Fitting a minibinder to a LysM protein

The surface our binder covers has two parts: a largely hydrophobic helical stretch at the target's N-terminus, and neighbouring strands that mix nonpolar, polar and charged side chains. The target is the peptidoglycan-binding protein LysM from the Bacteroidota/Chlorobiota group, and the binder is a helical protein of 81 residues. Every structure and effect we discuss is predicted, with no binding measurements behind it.

Here is the target: MGIFEFIKNIGKAVGIGNEAEEIQAEIQQKLADQVEELTVTYAEGTVILTGTVADQAAREKAVLLAGNVKGVEKVDDRLTIRAPEPVFYTIQKGDTLSKIAREHYGDASKWKALFEANREVIEDPDLIYPGQRIRIPQDL

And here is our starting binder: SEEERRRRIRRLNAVIRREFRRWLRESPDLFALFTDEQLRELEEMIMGPRLFESFAEFVIRLTDFFLKYLGPAGFARALNQ

A model of the two together, with the target as the first chain:
């Protein structure tokens, strides 16, 4: 038995309604693929939102939708923004870290962050080799 | 009234404690995710001398506990057990 069922059993026993399902359905309908693992807990005018959203805009939309439901007085936003999926790159002949940073970030000066993200496989930022796989951080 | 409010608080906490004892017995795999010290913290929150004054307070504090120790992904999985 999970925490949601536990909370619901107590709510039923003390005569509290089930507004969480209505709010969850509204958010799922309007945001569709922009939310995943969305969970809505409602108690006495307070809505708690947990789960993963695609970006800050989706987060703000979920809070807005929940906050405009009749009877909601406060939204406790505990949503997280989806981490970008990891991108791996195989070093090609003629590559430098600054060239790779320019191509992936639009900013050659981010080569140092790219180097630091790959210290397990690159000891010297000037010594990279074709065929070497590196991670391209998506949160820079 | 004040008498009515105190009665609702006592009823709420009696239900919470009864259901918590049942949950502990029936969901050992969920509670195996926590250290003994974390479980003592949870038990003190629910069974300790300070009563929850509302259902909303209970939900918020319980949610805080689970998010603190399991994070958002672990909490989402705990909801669907």
């Amino acid at each position: 038995m999970g925490i949601f069922e536990f909370i619901k059993n107590i709510g039923k026993a003390v005569g509290i309604g089930n507004e969480a399902e209505e709010i969850q359905a509204e958010i799922q309908q309007k945001l569709a693929d922009q939310v995943e693992e969305l969970t809505v807990t409602y108690a006495e005018g307070t809505v708690i939102l947990t789960g993963t959203v695609a970006d800050q805009a989706a987060r703000e939309k979920a809070v807005l939708l929940a906050g405009n439901v009749k009877g909601v007085e406060k939204v406790d936003d505990r949503l997280t923004i989806r981490a970008p999926e990891p991108v791996f790159y195989t070093i090609q002949k003629g590559d430098t870290l600054s060239k790779i940073a320019r191509e992936h970030y639009g900013d050659a000066s981010k080569w140092k962050a790219l180097f630091e993200a790959n210290r397990e496989v690159i000891e010297d930022p000037d010594l990279i080799y074709p065929g070497q796989r590196i991670r391209i951080p998506q949160d820079l | 009234s004040e008498e009515e409010r105190r009665r609702r608080i006592r009823r709420l906490n009696a239900v919470i404690r009864r259901e918590f004892r049942r949950w502990l017995r029936e969901s050992p795999d969920l509670f195996a995710l926590f250290t003994d010290e974390q479980l003592r913290e949870l038990e003190e929150m629910i069974m300790g001398p300070r009563l929850f004054e509302s259902f909303a307070e209970f939900v918020i504090r319980l949610t805080d506990f689970f998010l603190k120790y399991l994070g958002p992904a672990g909490f989402a999985r705990a909801l669907n057990q």

The binder's first helix lies against the target's helical stretch, while its fourth and fifth helices span that stretch and the strands. Each variant is built on the running best, initially this starting design.

We begin in the fourth helix. Versus the running best, the T63->I variant is probably an equally good binder. Threonine touches the target's I48; isoleucine reaches its I7 and T50 instead, while the binder's L67 lets go of T50. Contacts seem to be traded with little net gain, so we keep threonine.

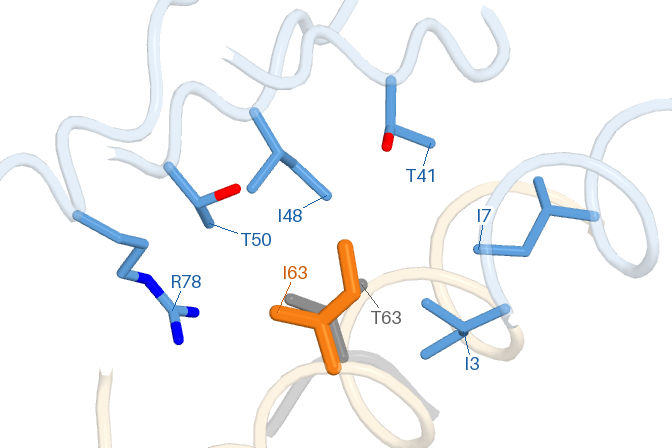
T63->I near target I7, I48 and T50, with the old side chain gray, the new one orange and target residues blue. The close-ups each come from a single predicted structure, whose polar contacts are dashed; the discussion ignores those that don't recur across predictions.

Predicted binding after I60->S/L79->W: improved. In the fourth helix, isoleucine only grazes target I48 and R78, whereas serine hydrogen-bonds to R78. In the fifth, tryptophan keeps leucine's contacts with target I3, F4 and T39, extends to I7, V40 and T41, and adds backbone hydrogen bonds to I3 and F4. A polar partner for arginine and a broad ring between helix and strand both make sense, though we cannot divide the credit. Both carry forward.

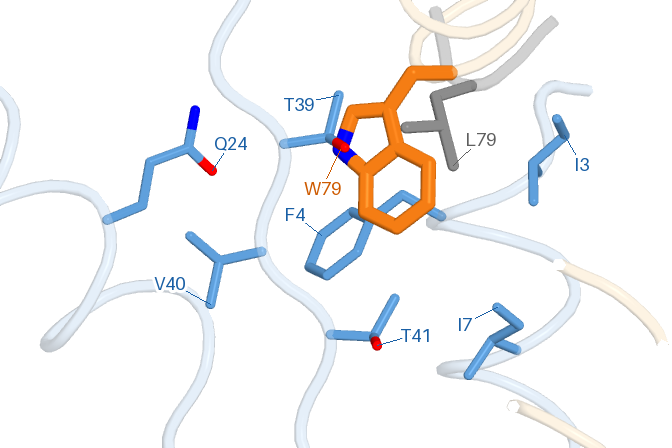
L79->W among target I3, F4, I7, T39, V40 and T41.

According to the prediction, the V15->F variant binds about as well as the running best. Valine, in the first helix, touches target I10, A13 and V14. Phenylalanine retains only A13, although the binder's F55 picks up V14. The extra bulk apparently buys nothing, and valine stays.

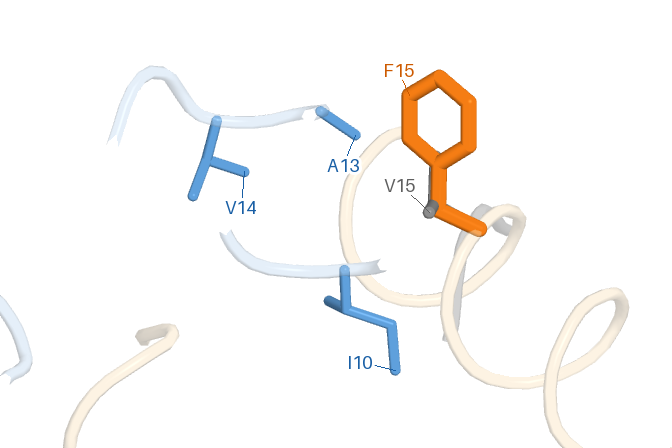
V15->F beside target I10, A13 and V14.

Should the binder carry A56->Y/A76->H, its affinity is expected to rise. Alanine 56, in the fourth helix, sits against target A43 and E44. Tyrosine lies across A43, T46 and I48 and hydrogen-bonds to D76, plausibly suiting a nonpolar patch with an acidic rim. In the fifth helix, histidine keeps alanine's contact with target E37 and adds hydrogen bonds to T39 and the L38 backbone, though these come and go in later models. The pair joins the running best.

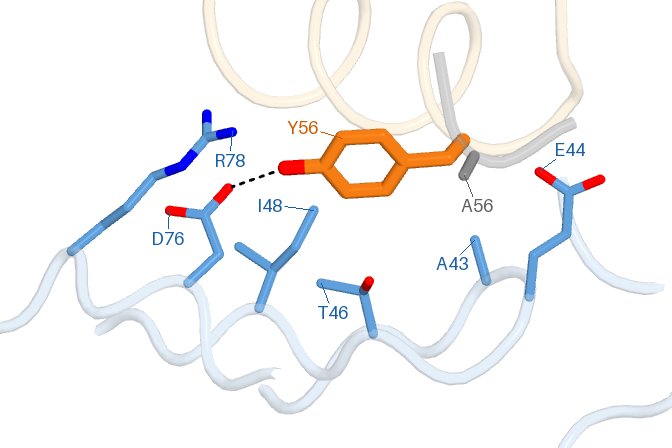
A56->Y with target A43, E44, T46, I48 and D76.

As a result of V59->I, predicted affinity increases. This fourth-helix valine touches target I7, T41 and A43; isoleucine touches I7 and I48. The slightly longer side chain may fit better between those two target isoleucines, even as some neighbouring contacts disappear. We adopt it.

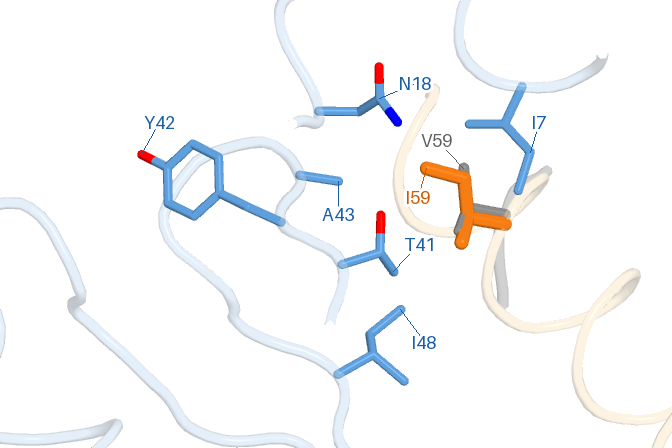
V59->I amid target I7, T41, A43 and I48.

If I16->T/Q81->K goes ahead, the running best is predicted to remain the better binder by far. Threonine in the binder's first helix still touches target I10, as isoleucine does. At the binder's C-terminus, lysine makes a backbone hydrogen bond to target G2, which glutamine only brushes. These contacts hardly explain the drop, though a hydroxyl may be unwelcome against I10. We keep neither.

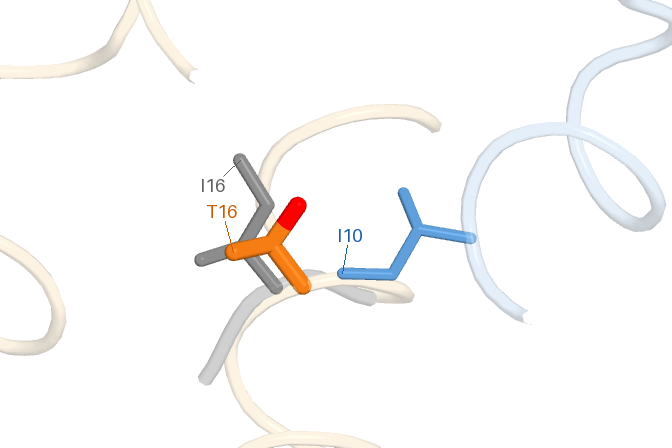
Binder I16->T next to target I10.

Versus the running best, the E19->H/F66->E variant is probably a much weaker binder. Originally, the first-helix glutamate rests on target F6 and I10, and the fourth-helix phenylalanine on I3. The variant cannot be placed reliably on the target, so its contacts are unknown. Putting a charge against hydrophobic I3 is one plausible cause. The pair is discarded.

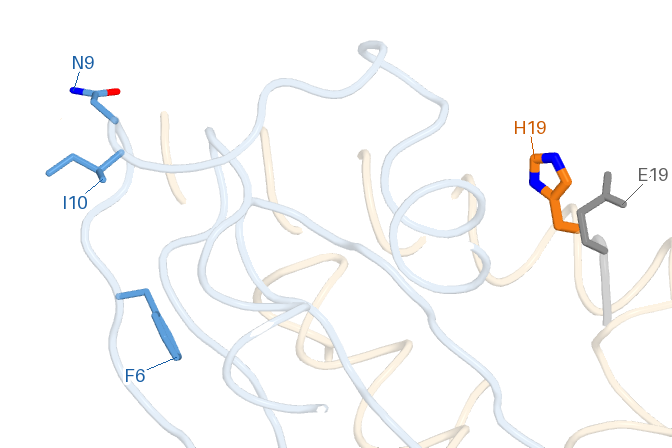
Binder E19->H with target F6, N9 and I10.

Computed binding after Y56->L/H76->R: sharply reduced. Leucine still covers target A43 and T46, but loses I48 and the hydrogen bond to D76. Arginine, like histidine, touches target E37, with no salt bridge appearing. The missing tyrosine is the more visible loss, but both positions change together, and we leave both as they were.

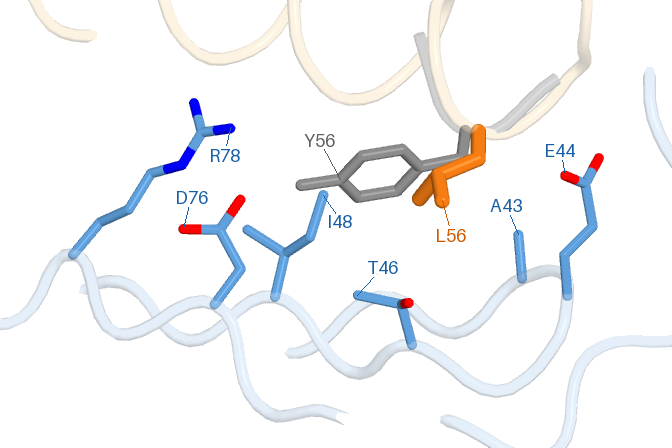
Y56->L facing target A43, E44, T46, I48 and D76.

According to the prediction, the Y56->L/S60->I variant binds far worse than the running best. Leucine again misses target I48 and D76, while restoring isoleucine at 60 exchanges hydrogen bonding to target R78 for a glancing touch. Losing polar anchors on both of these charged residues probably matters, so tyrosine and serine remain.

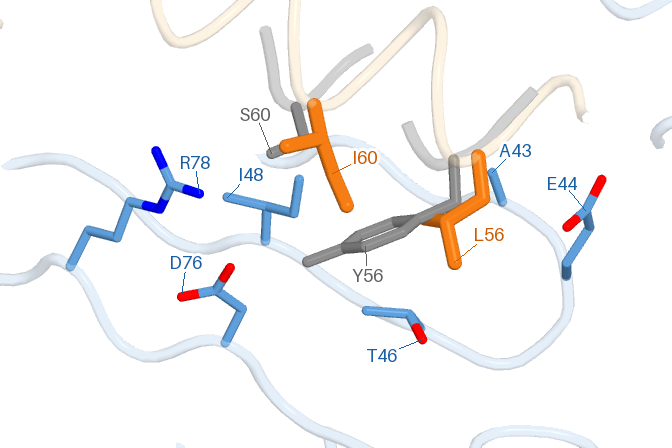
Y56->L/S60->I near target T46, I48, D76 and R78.

Should the binder carry F20->K, its affinity is expected to fall steeply. Either side chain at this first-helix position touches target F6, but a flexible, charged lysine is presumably a poor replacement for an aromatic ring there. It may also disturb the binder's own packing. Phenylalanine stays.

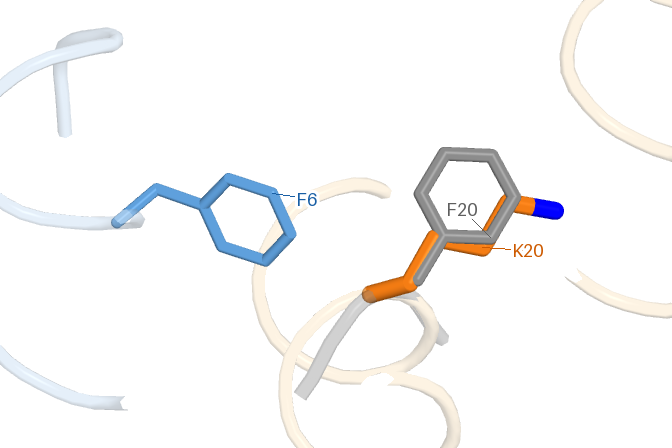
F20->K against target F6.

As a result of S27->D/F58->Y, modelled affinity decreases greatly. Serine, in a binder loop, hydrogen-bonds to the backbone of target M1; aspartate merely touches that residue. In the fourth helix, tyrosine contacts target F6 and I10 just as phenylalanine does, but brings a hydroxyl into greasy surroundings. Either change could be costly, and neither is retained.

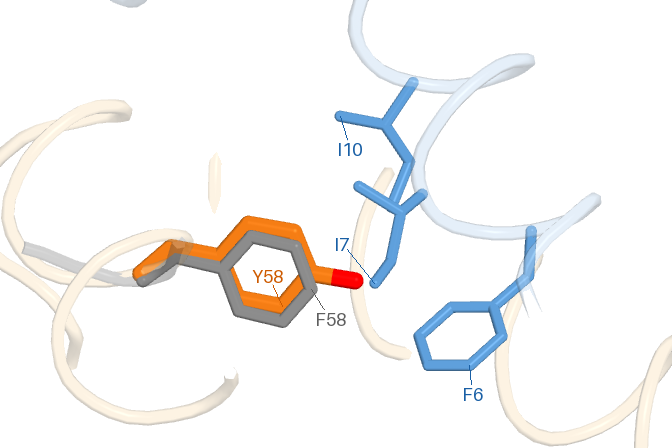
F58->Y beside target F6, I7 and I10.

If L62->V/L67->F goes ahead, the running best is expected to stay far ahead as a binder. Both positions lie in the fourth helix. Leucine 62 rests on target F6 and I7, whereas the shorter valine only skims I3. Leucine 67 rests on target R78, whereas phenylalanine finds no lasting partner. Both seem to sacrifice fit, so we keep the leucines.

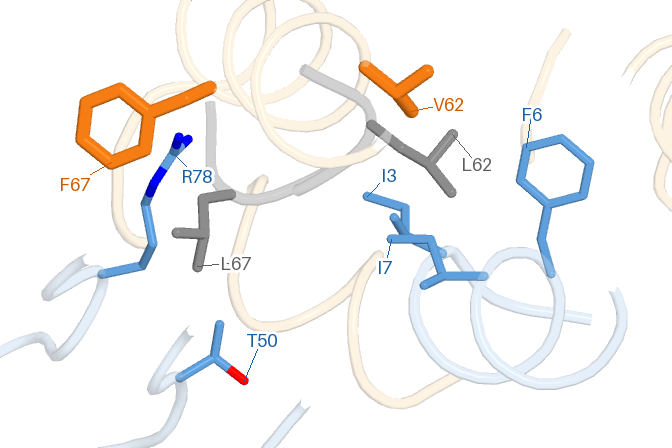
L62->V/L67->F with target I3, F6, I7, T50 and R78.

Versus the running best, the E19->S/F66->W variant is probably the weaker binder. Serine preserves glutamate's contacts with target F6 and I10, and tryptophan preserves phenylalanine's with I3. With the same partners on both sides, the contacts offer no clear explanation. We set the pair aside.

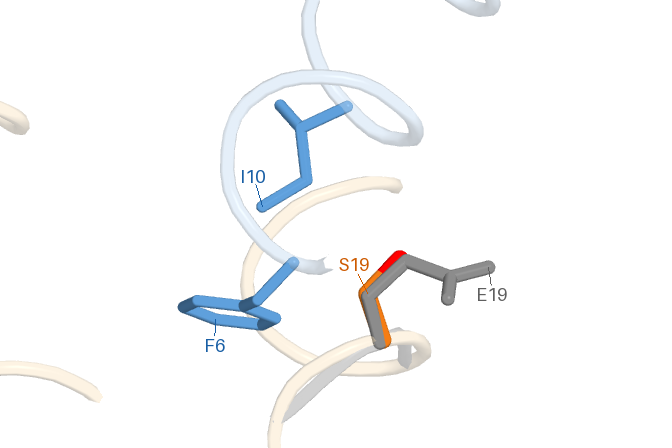
Binder E19->S near target F6 and I10, with the old binder overlaid on the new pose.

Predicted binding after E19->I/F55->Q: greatly reduced. Isoleucine keeps target F6 and I10 and adds N9. The fourth-helix phenylalanine, however, nestles among target I7, I10, G11, I16 and N18, and glutamine gives all that up, making only a backbone hydrogen bond to E44. Vacating this pocket is the likelier cause. Neither substitution carries forward.

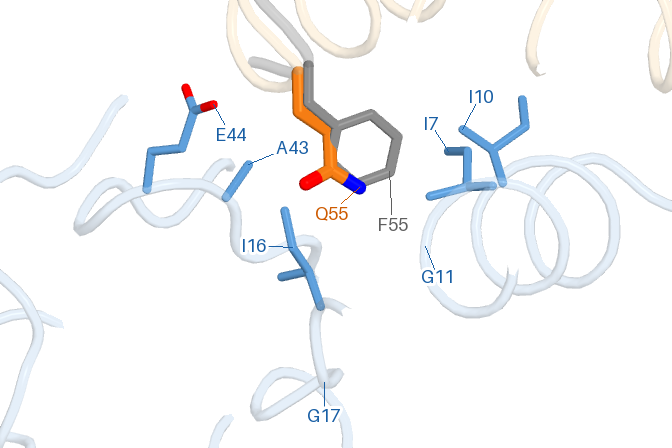
F55->Q with target I7, I10, G11, I16 and E44.

According to the prediction, the F55->L/L67->K variant binds much worse than the running best. Leucine also leaves the pocket, lying by target A43 and E44, which hints that hydrophobicity alone is not enough. Lysine at 67 makes only slight contact with target T50 and R78, and brings like charge near the arginine. We discard both.

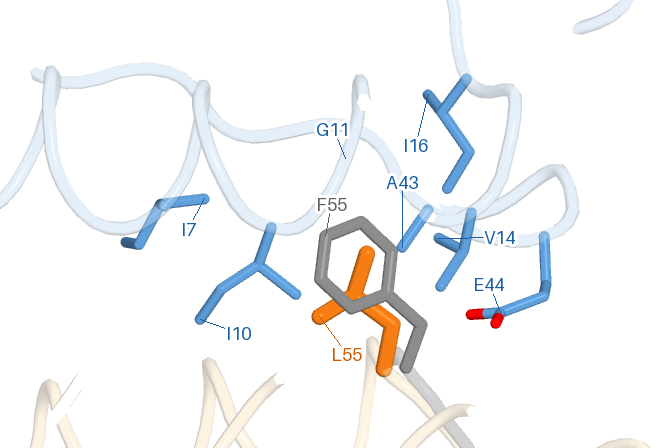
F55->L with target I7, I10, I16, A43 and E44.

Should the binder carry S27->N/T63->N, its affinity is expected to drop substantially. Asparagine 27 preserves the hydrogen bond to the target's M1 backbone. Asparagine 63 gives up threonine's contact with target R78, touches I48 and hydrogen-bonds to T41. The contacts do not account for so large a loss, and the running best stands.

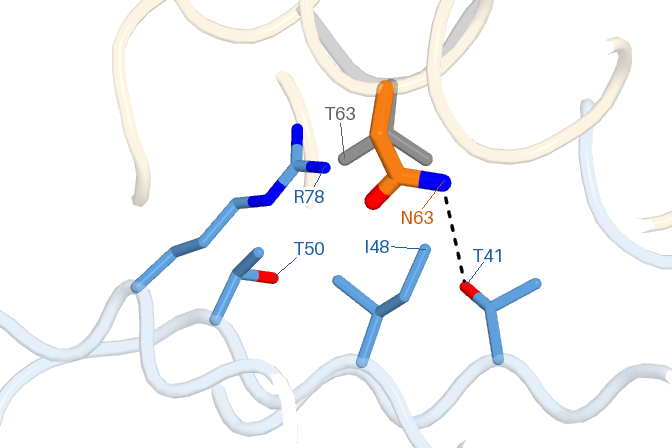
T63->N among target T41, I48, T50 and R78.

As a result of Y56->S, computed affinity decreases sharply. Serine hydrogen-bonds to target E44, but abandons tyrosine's packing on A43, T46 and I48 and its bond to D76. This lone substitution shows that tyrosine matters in the predictions, probably through both its ring and the reach of its hydroxyl. It stays.

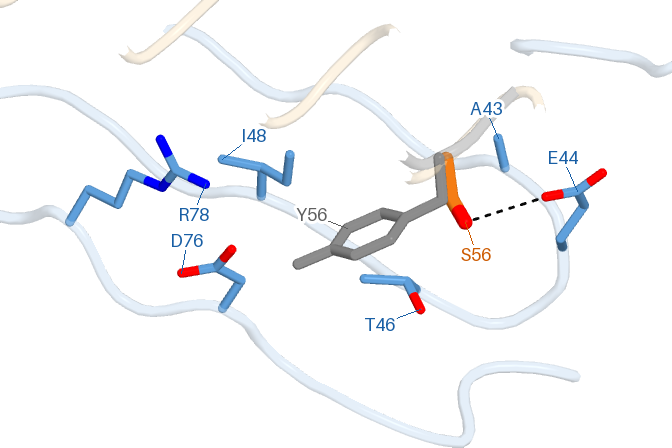
Y56->S facing target A43, E44, T46, I48 and D76.

The best design overall carries A56->Y/V59->I/I60->S/A76->H/L79->W. It is predicted to bind far better than the start, with a confidently modelled interface.

Here is its sequence: SEEERRRRIRRLNAVIRREFRRWLRESPDLFALFTDEQLRELEEMIMGPRLFESFYEFISRLTDFFLKYLGPAGFHRAWNQ

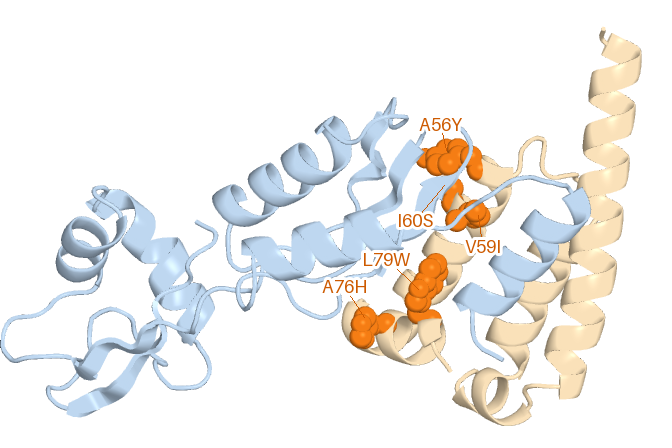
The final complex, with the target pale blue, the binder pale orange and side chains that differ from the start as orange spheres.

So what does this target want? Over its I3, F4, F6, I7 and I10, the predictions favor close hydrophobic cover: binder phenylalanines at 20, 55, 58 and 66, leucine at 62, and tryptophans at 23 and 79. Binder isoleucine 59 bridges to the target's strands. There they favor well-placed polar groups, with binder tyrosine 56 reaching target D76, and serine 60 and aspartate 64 engaging target R78.

The evidence is clearest for binder positions 20, 56 and 59, each changed alone; the rest comes from paired substitutions or contacts. The predictions argue against putting charges or polar groups on the hydrophobic helix and against shrinking the side chains at 55, 56 and 62, and they show no reward for the extra bulk tried at 15 or 63.